The target is a DUF4287 domain-containing protein from Actinomycetes, and the sequence here may be just one domain of it.

Target sequence: MSFQAYLDNIETKTGRTPRQLIDEATEQGFDEKTKAGEILTWLSDAYGLGKGHGMAIVHVLKNGDRVGTEPEPLWLDGKASKPGR

Starting minibinder, 88 residues: KKKKKKKKKKKLSKKELYLLLEEELKEMYELIEEFEEMGAGFISKEDIEEFERLMDKYGEVLVFVDDEEYEKKYLEVFIKMIAALNSP

The two are predicted to dock like this:
């Protein structure tokens, strides 16, 4: 299971794209300096995400659309739009 | 200066919380080593659920510790697990 597959599962579980979750987190006042536990608690309370899936969102919020082990940027704008240009 | 004694030991001290984080990290890295040894084709759903369970345990303790280094370790172990799940 890739990082992208984790993000796709998050969208399935929450009804939100990763970008939407990041935007909502930013509206809460969270940023790359916010403690991961605080973000994870919010994701769990608001969306019922387990901490394992929540860590994928934390990673993107703190580090952007890059994963050190993957050659391609992550797609944040939803599964339906994935074949975008 | 330390005249008062603790009457309640129900709550974990910060030192105990750090020990829990270290123990949980150890368990997660041991599981990652198993995944790397097995190869992605042999990793079961039960194994993935075990990792997710360990992640939840760490996250619950991390909330109380609020430590940047252990937050980084949390992200690191998560990324390493994802890499192990994708190994050929």
């Amino acid at each position: 299971m890739s990082f992208q597959a984790y993000l796709d599962n998050i969208e399935t579980k929450t009804g939100r794209t990763p970008r939407q979750l990041i935007d909502e987190a930013t509206e809460q006042g969270f940023d790359e300096k916010t403690k991961a536990g605080e973000i994870l608690t919010w994701l769990s309370d608001a969306y019922g995400l387990g901490k394992g899936h929540g860590m994928a969102i934390v990673h993107v919020l703190k580090n952007g659309d890059r994963v050190g082990t993957e050659p391609e940027p992550l797609w944040l704008d939803g599964k339906a739009s994935k074949p975008g240009r | 200066k330390k005249k008062k004694k603790k009457k309640k030991k129900k709550k974990l001290s910060k030192k105990e919380l750090y020990l829990l984080l270290e123990e949980e990290l150890k368990e997660m890295y041991e599981l990652i080593e198993e995944f790397e040894e097995m190869g992605a084709g042999f990793i079961s759903k039960e194994d993935i659920e075990e990792f997710e369970r360990l992640m939840d345990k760490y996250g619950e303790v991390l909330v109380f510790v609020d430590d940047e280094e252990y937050e980084k370790k949390y992200l690191e172990v998560f990324i390493k697990m994802i890499a192990a799940l994708n190994s050929p």

The site is mostly helical. It spans the target's N-terminal residues M1 to Y6, the stretch from K35 to T41, and a helix carrying K51, G52, M55, H59 and K62. The binder meets it with its second and third helices and the loop between them. All structures are computed, and every binding outcome is a prediction from the modeled interface, not a measurement. Mutations are always in the binder, and each variant is compared with the parent sequence, the best design so far.

## Variant 1: E52L

E52L is predicted to be deleterious. In the parent sequence, E52 on the second helix hydrogen bonds to target Y6. Leucine cannot make that bond, which may contribute, but the variant has no reliable modeled pose to examine. Glutamate stays.

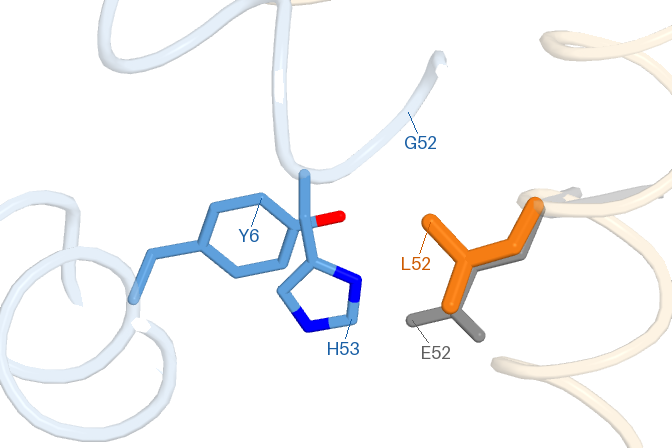
E52L near target Y6, G52 and H53, with the old side chain gray, the new one orange and target residues blue. Throughout, dashed lines are the polar contacts of just the one model drawn; the discussion ignores those that don't recur across predictions.

## Variant 2: M55K and L62Q

Together, M55K and L62Q give a large predicted loss, and neither is kept. Binder M55 packs against target G52 and M55, while L62 only grazes target A36 and G37. Both mutations make the second helix more polar, and no dependable pose results. Burying a lysine is plausibly costly, but the two effects cannot be separated.

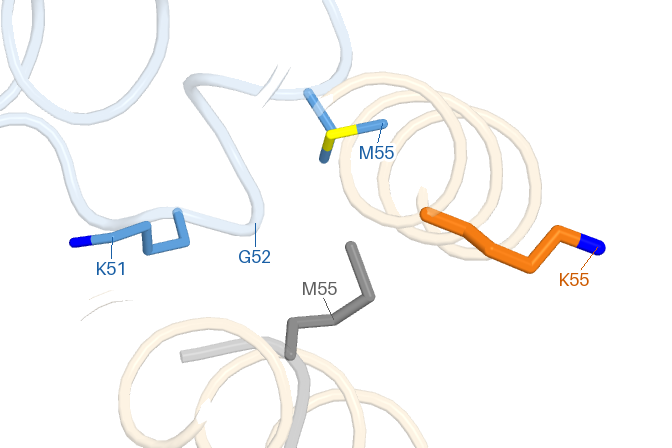
M55K near target K51, G52 and M55, with the variant overlaid on the parent's pose.

## Variant 3: L62R

L62R is computed to be strongly unfavorable, leaving the placement of the binder uncertain. Leucine's slight contact with target A36 and G37 seems too little to explain this. More likely, a long, positive side chain is ill suited to this spot near target K35. L62 is retained.

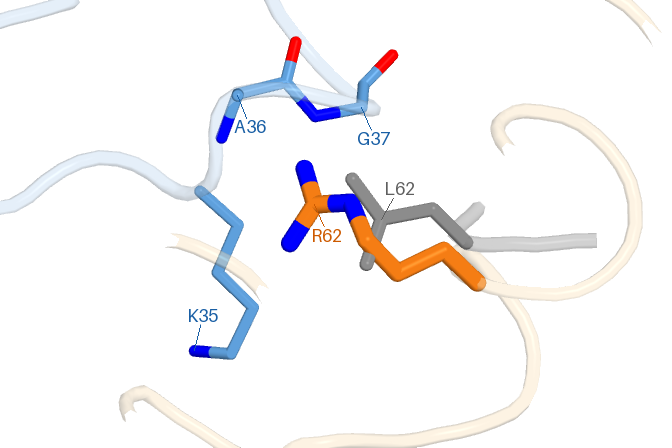
L62R beside target K35, A36 and G37.

## Variant 4: D66S

D66S brings a predicted loss and is dropped. D66, in the binder's loop, packs against target K35, whereas serine makes a backbone hydrogen bond to that residue. The new bond apparently does not compensate, perhaps because a negative charge is useful near the lysine.

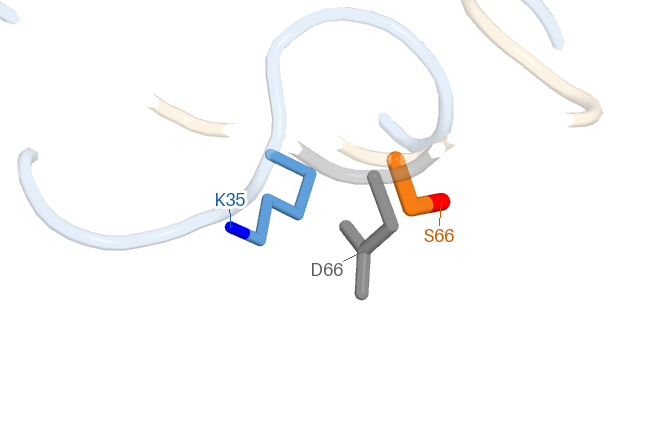
D66S beside target K35.

## Variant 5: E71K

E71K is predicted to be highly deleterious. E71, on the third helix, packs against target K35 and A36, hydrogen bonds to the A36 backbone and forms a salt bridge with target K62. Reversing the charge probably turns attraction to these lysines into repulsion. The variant finds no convincing pose, and E71 remains.

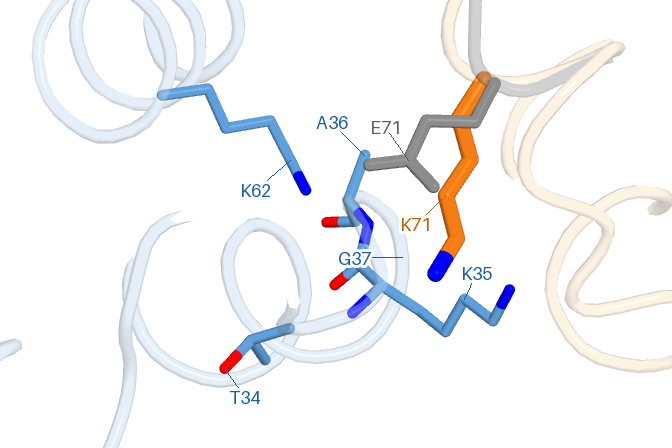
E71K near target T34, K35, A36, G37 and K62, with the variant overlaid on the parent's pose.

## Variant 6: F78M

F78M is predicted to be beneficial and enters the parent sequence. On the third helix, methionine packs against the same target residues as phenylalanine: F3, Y6, M55 and A56.

The differences lie elsewhere. Binder V63 reaches target K51, and binder Y74 gains hydrogen bonds to the backbone of target K51 and G52. Meanwhile, binder E52 loses its bond to Y6, I79 leaves F3, and the two M55 residues part. A flexible side chain may let the helices settle more comfortably than a rigid ring does.

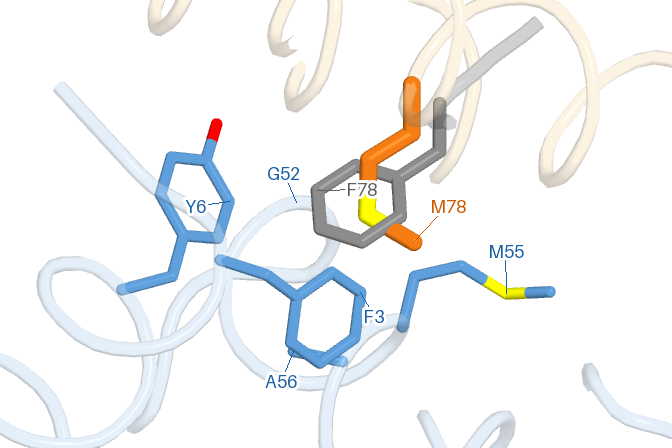
F78M among target F3, Y6, G52, M55 and A56.

## Variant 7: V63Q

A large predicted loss follows V63Q, so valine is kept. V63, late in the second helix, packs against target G37 and K51. Glutamine is longer and polar, and may not fit where a compact hydrophobic group sits, though the model offers no trustworthy pose to confirm this.

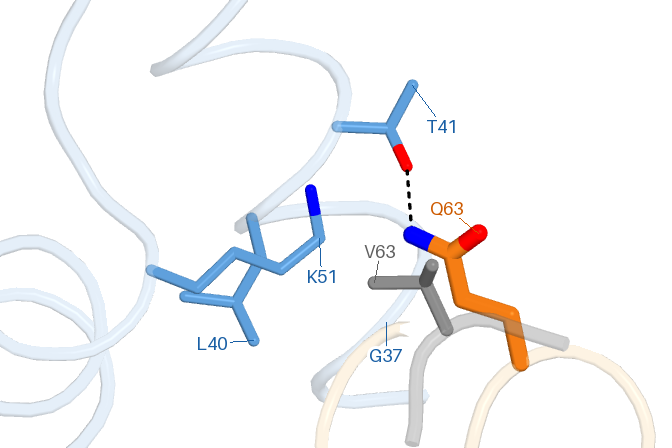
V63Q near target G37, L40, T41 and K51.

## Variant 8: D56A

D56A is computed to be very unfavorable and is discarded. In the current parent sequence, D56 on the second helix hydrogen bonds to the backbone of target G52. Aspartate is well suited to exposed backbone amides near the start of a helix, and alanine has no equivalent group. Losing this anchor may be why no clear pose emerges.

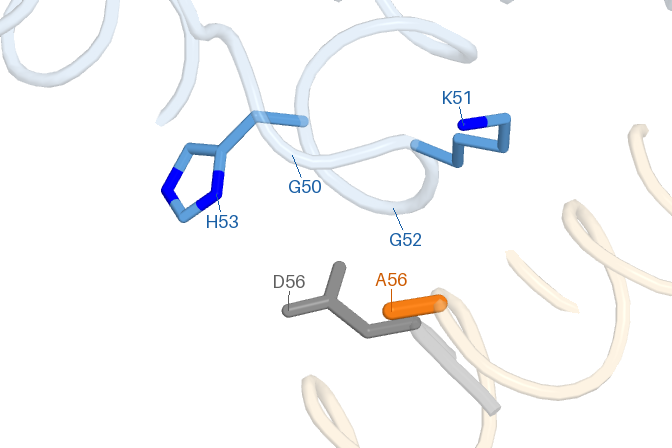
D56A near target G50, K51, G52 and H53.

## Variant 9: I79L

I79L is predicted to be neutral. On the third helix, isoleucine only brushes target V67, while leucine packs against target F3. Either hydrophobic shape seems acceptable here, and the parent sequence keeps I79.

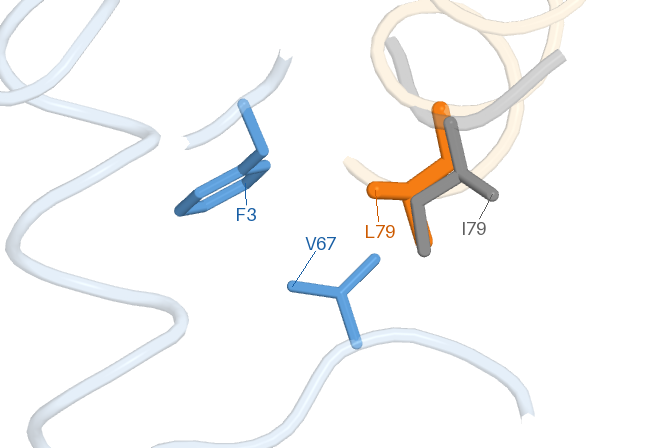
I79L near target F3 and V67.

## Variant 10: E68Q

E68Q makes essentially no predicted difference and is not adopted. E68, early in the third helix, forms a salt bridge with target K35, whereas glutamine has no persistent contact with the target. This bridge appears dispensable, as charge pairs exposed to water often are.

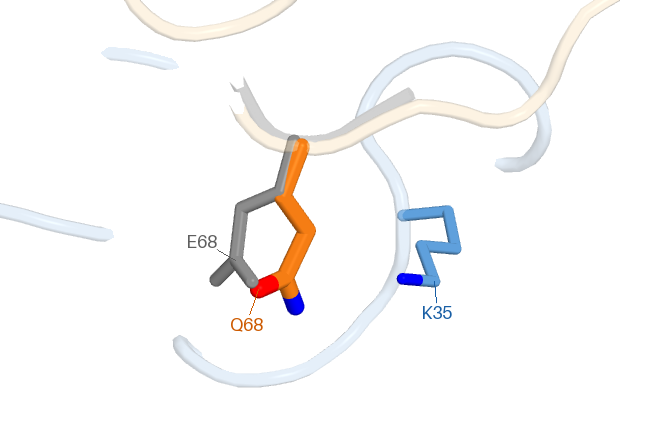
E68Q beside target K35.

## Variant 11: F51I

For F51I, the predicted loss is large. F51, on the second helix, packs against target Y6. The shorter, branched isoleucine probably cannot replace a broad aromatic face against the tyrosine, and the variant cannot be placed reliably. F51 stays.

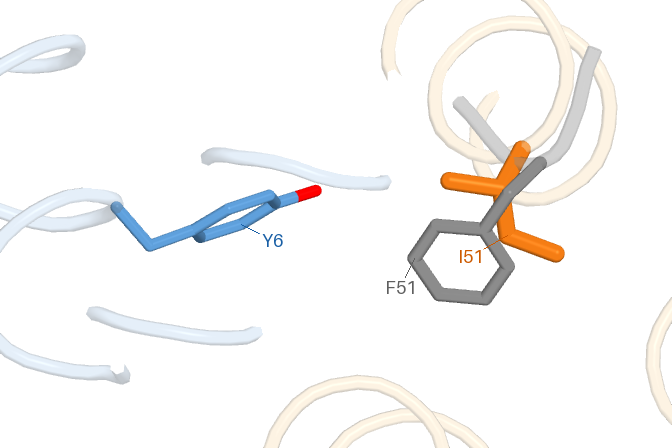
F51I beside target Y6.

## Variant 12: Y74I

Y74I is predicted to be strongly deleterious and is set aside. Y74 reaches from the third helix to pack on target M55 and hydrogen bond to the backbone of target K51 and G52. Isoleucine lacks both the reach and the hydroxyl. Without a credible pose, it is unclear which matters more.

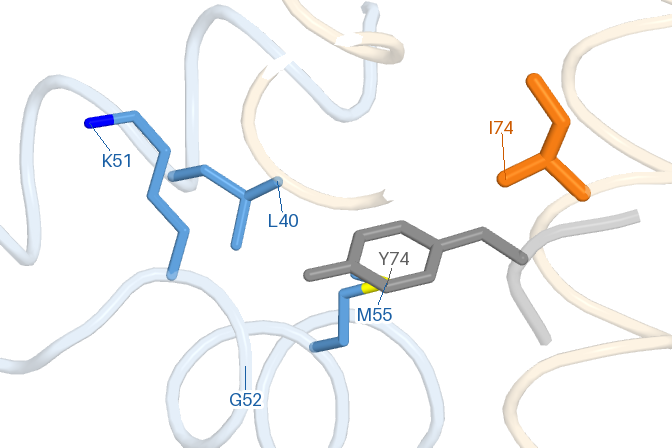
Y74I near target L40, K51, G52 and M55.

## Variant 13: I82F

I82F yields a large predicted gain and is carried forward. Late in the third helix, isoleucine packs against target S2 and F3, and phenylalanine extends that contact to M1 and Y6. The ring likely covers this partly aromatic patch more fully. The gain comes even though binder Y74 loses its bond to target G52 and binder L85 stops packing on M1.

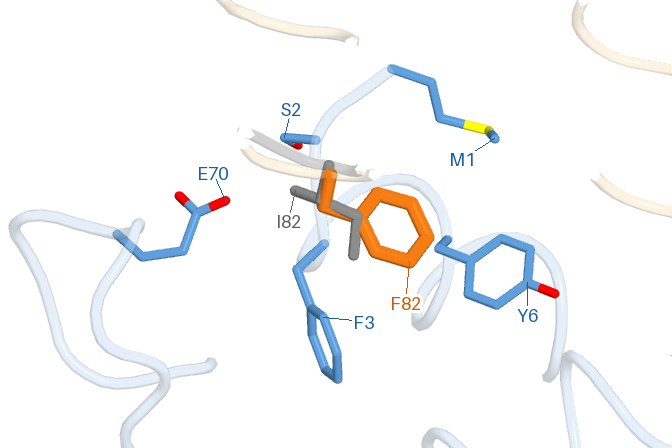
I82F with target M1, S2, F3, Y6 and E70.

## Variant 14: E52L

On the updated parent sequence, E52L is again computed to be unfavorable. E52 now only skims target M1, Y6 and H53, while leucine packs against Y6. A lost hydrogen bond therefore cannot account for both results at this position, and the contacts leave the preference unexplained. E52 is kept.

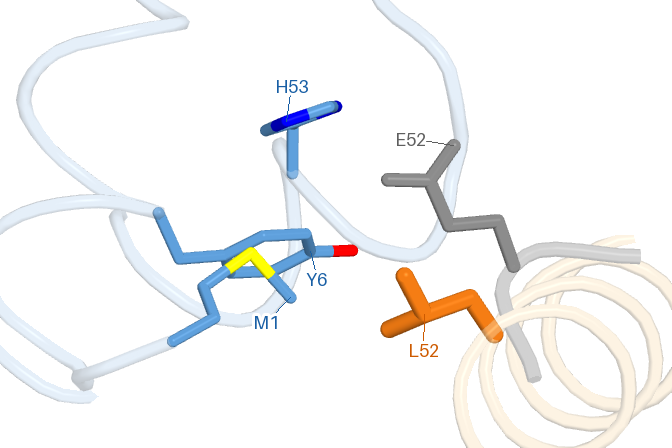
E52L near target M1, Y6 and H53.

## Variant 15: E60S and F82L

The combination of E60S and F82L is predicted to be highly deleterious, and both are dropped. E60, on the second helix, packs against target K51 and forms a salt bridge with it, but serine hardly reaches it. Leucine at 82 keeps target F3 and Y6 while giving up M1 and S2, although binder L85 picks up packing and a backbone hydrogen bond with M1. Either mutation, or both, could be responsible.

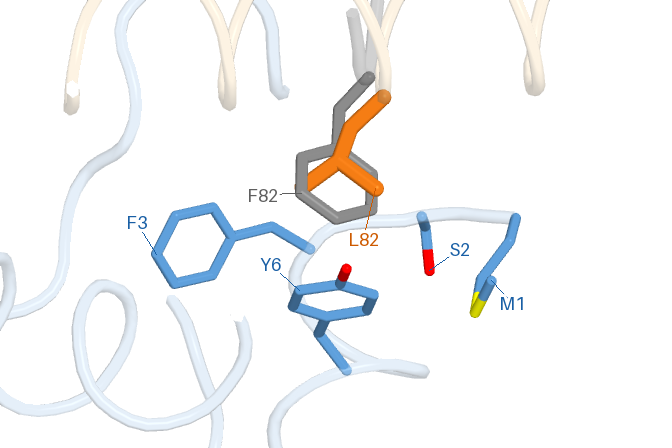
F82L with target M1, S2, F3 and Y6.

## Variant 16: E60D and L62F

Paired, E60D and L62F are computed to be favorable, and both join the parent sequence. Aspartate keeps the salt bridge with target K51 but not glutamate's packing. L62 has no lasting target contact in the parent, whereas phenylalanine packs against target A36 and L40.

Nearby, binder D66 gains packing on target G37 and a hydrogen bond to the E38 backbone, while binder V63 leaves G37. Added hydrophobic contact is a plausible reason for the gain, but neither mutation is tested alone.

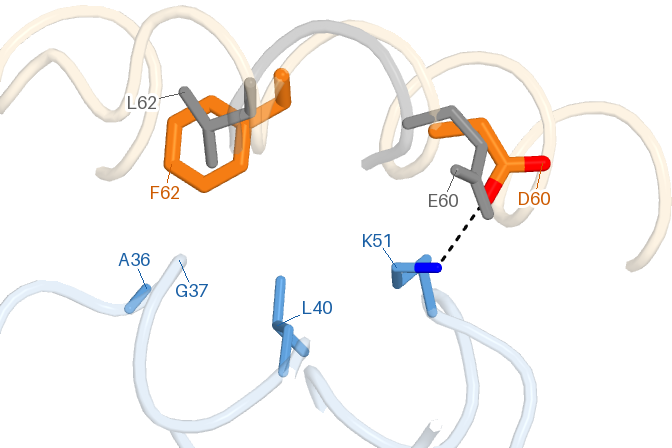
L62F and E60D near target A36, G37, L40 and K51.

## What the target wants

The best design is variant 16, which carries E60D, L62F, F78M and I82F. It has a confidently modeled interface and a large predicted gain over the start.

Final sequence: KKKKKKKKKKKLSKKELYLLLEEELKEMYELIEEFEEMGAGFISKEDIEEFERLMDKYGDVFVFVDDEEYEKKYLEVMIKMFAALNSP

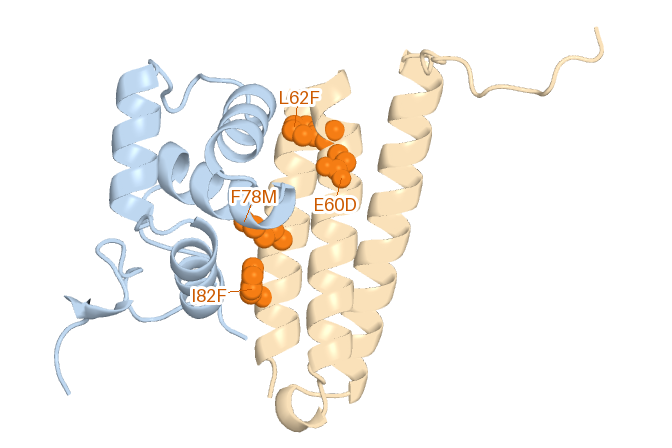
The final complex, with the target pale blue, the binder pale orange and side chains that differ from the start as orange spheres.

The predictions favor hydrophobic coverage of the target's N-terminal patch, with aromatic rings at binder positions 51 and 82 against M1 and Y6, and methionine at 78 against F3, M55 and A56. Binder Y74 and L75 also cover target M55, and position 79 accepts isoleucine or leucine. Near target L40, the favored design has a compact valine at 63 and phenylalanine at 62, the latter supported only together with E60D.

Around this packing, the predictions favor acidic binder residues: D56 for the backbone of target K51 and G52, D60 for the K51 side chain, D66 for the stretch from K35 to E38, and E71 for A36 and K62. Glutamate is also preferred to leucine at 52, while the charge at 68 appears optional.

They argue against positive charge at binder position 62 or 71, glutamine at 63, removing the acid at 56 or 66, and replacing the rings at 51 or 74 with isoleucine. Lysine at 55, serine at 60, glutamine at 62 and leucine at 82 are suspect, though each appears only in a pair.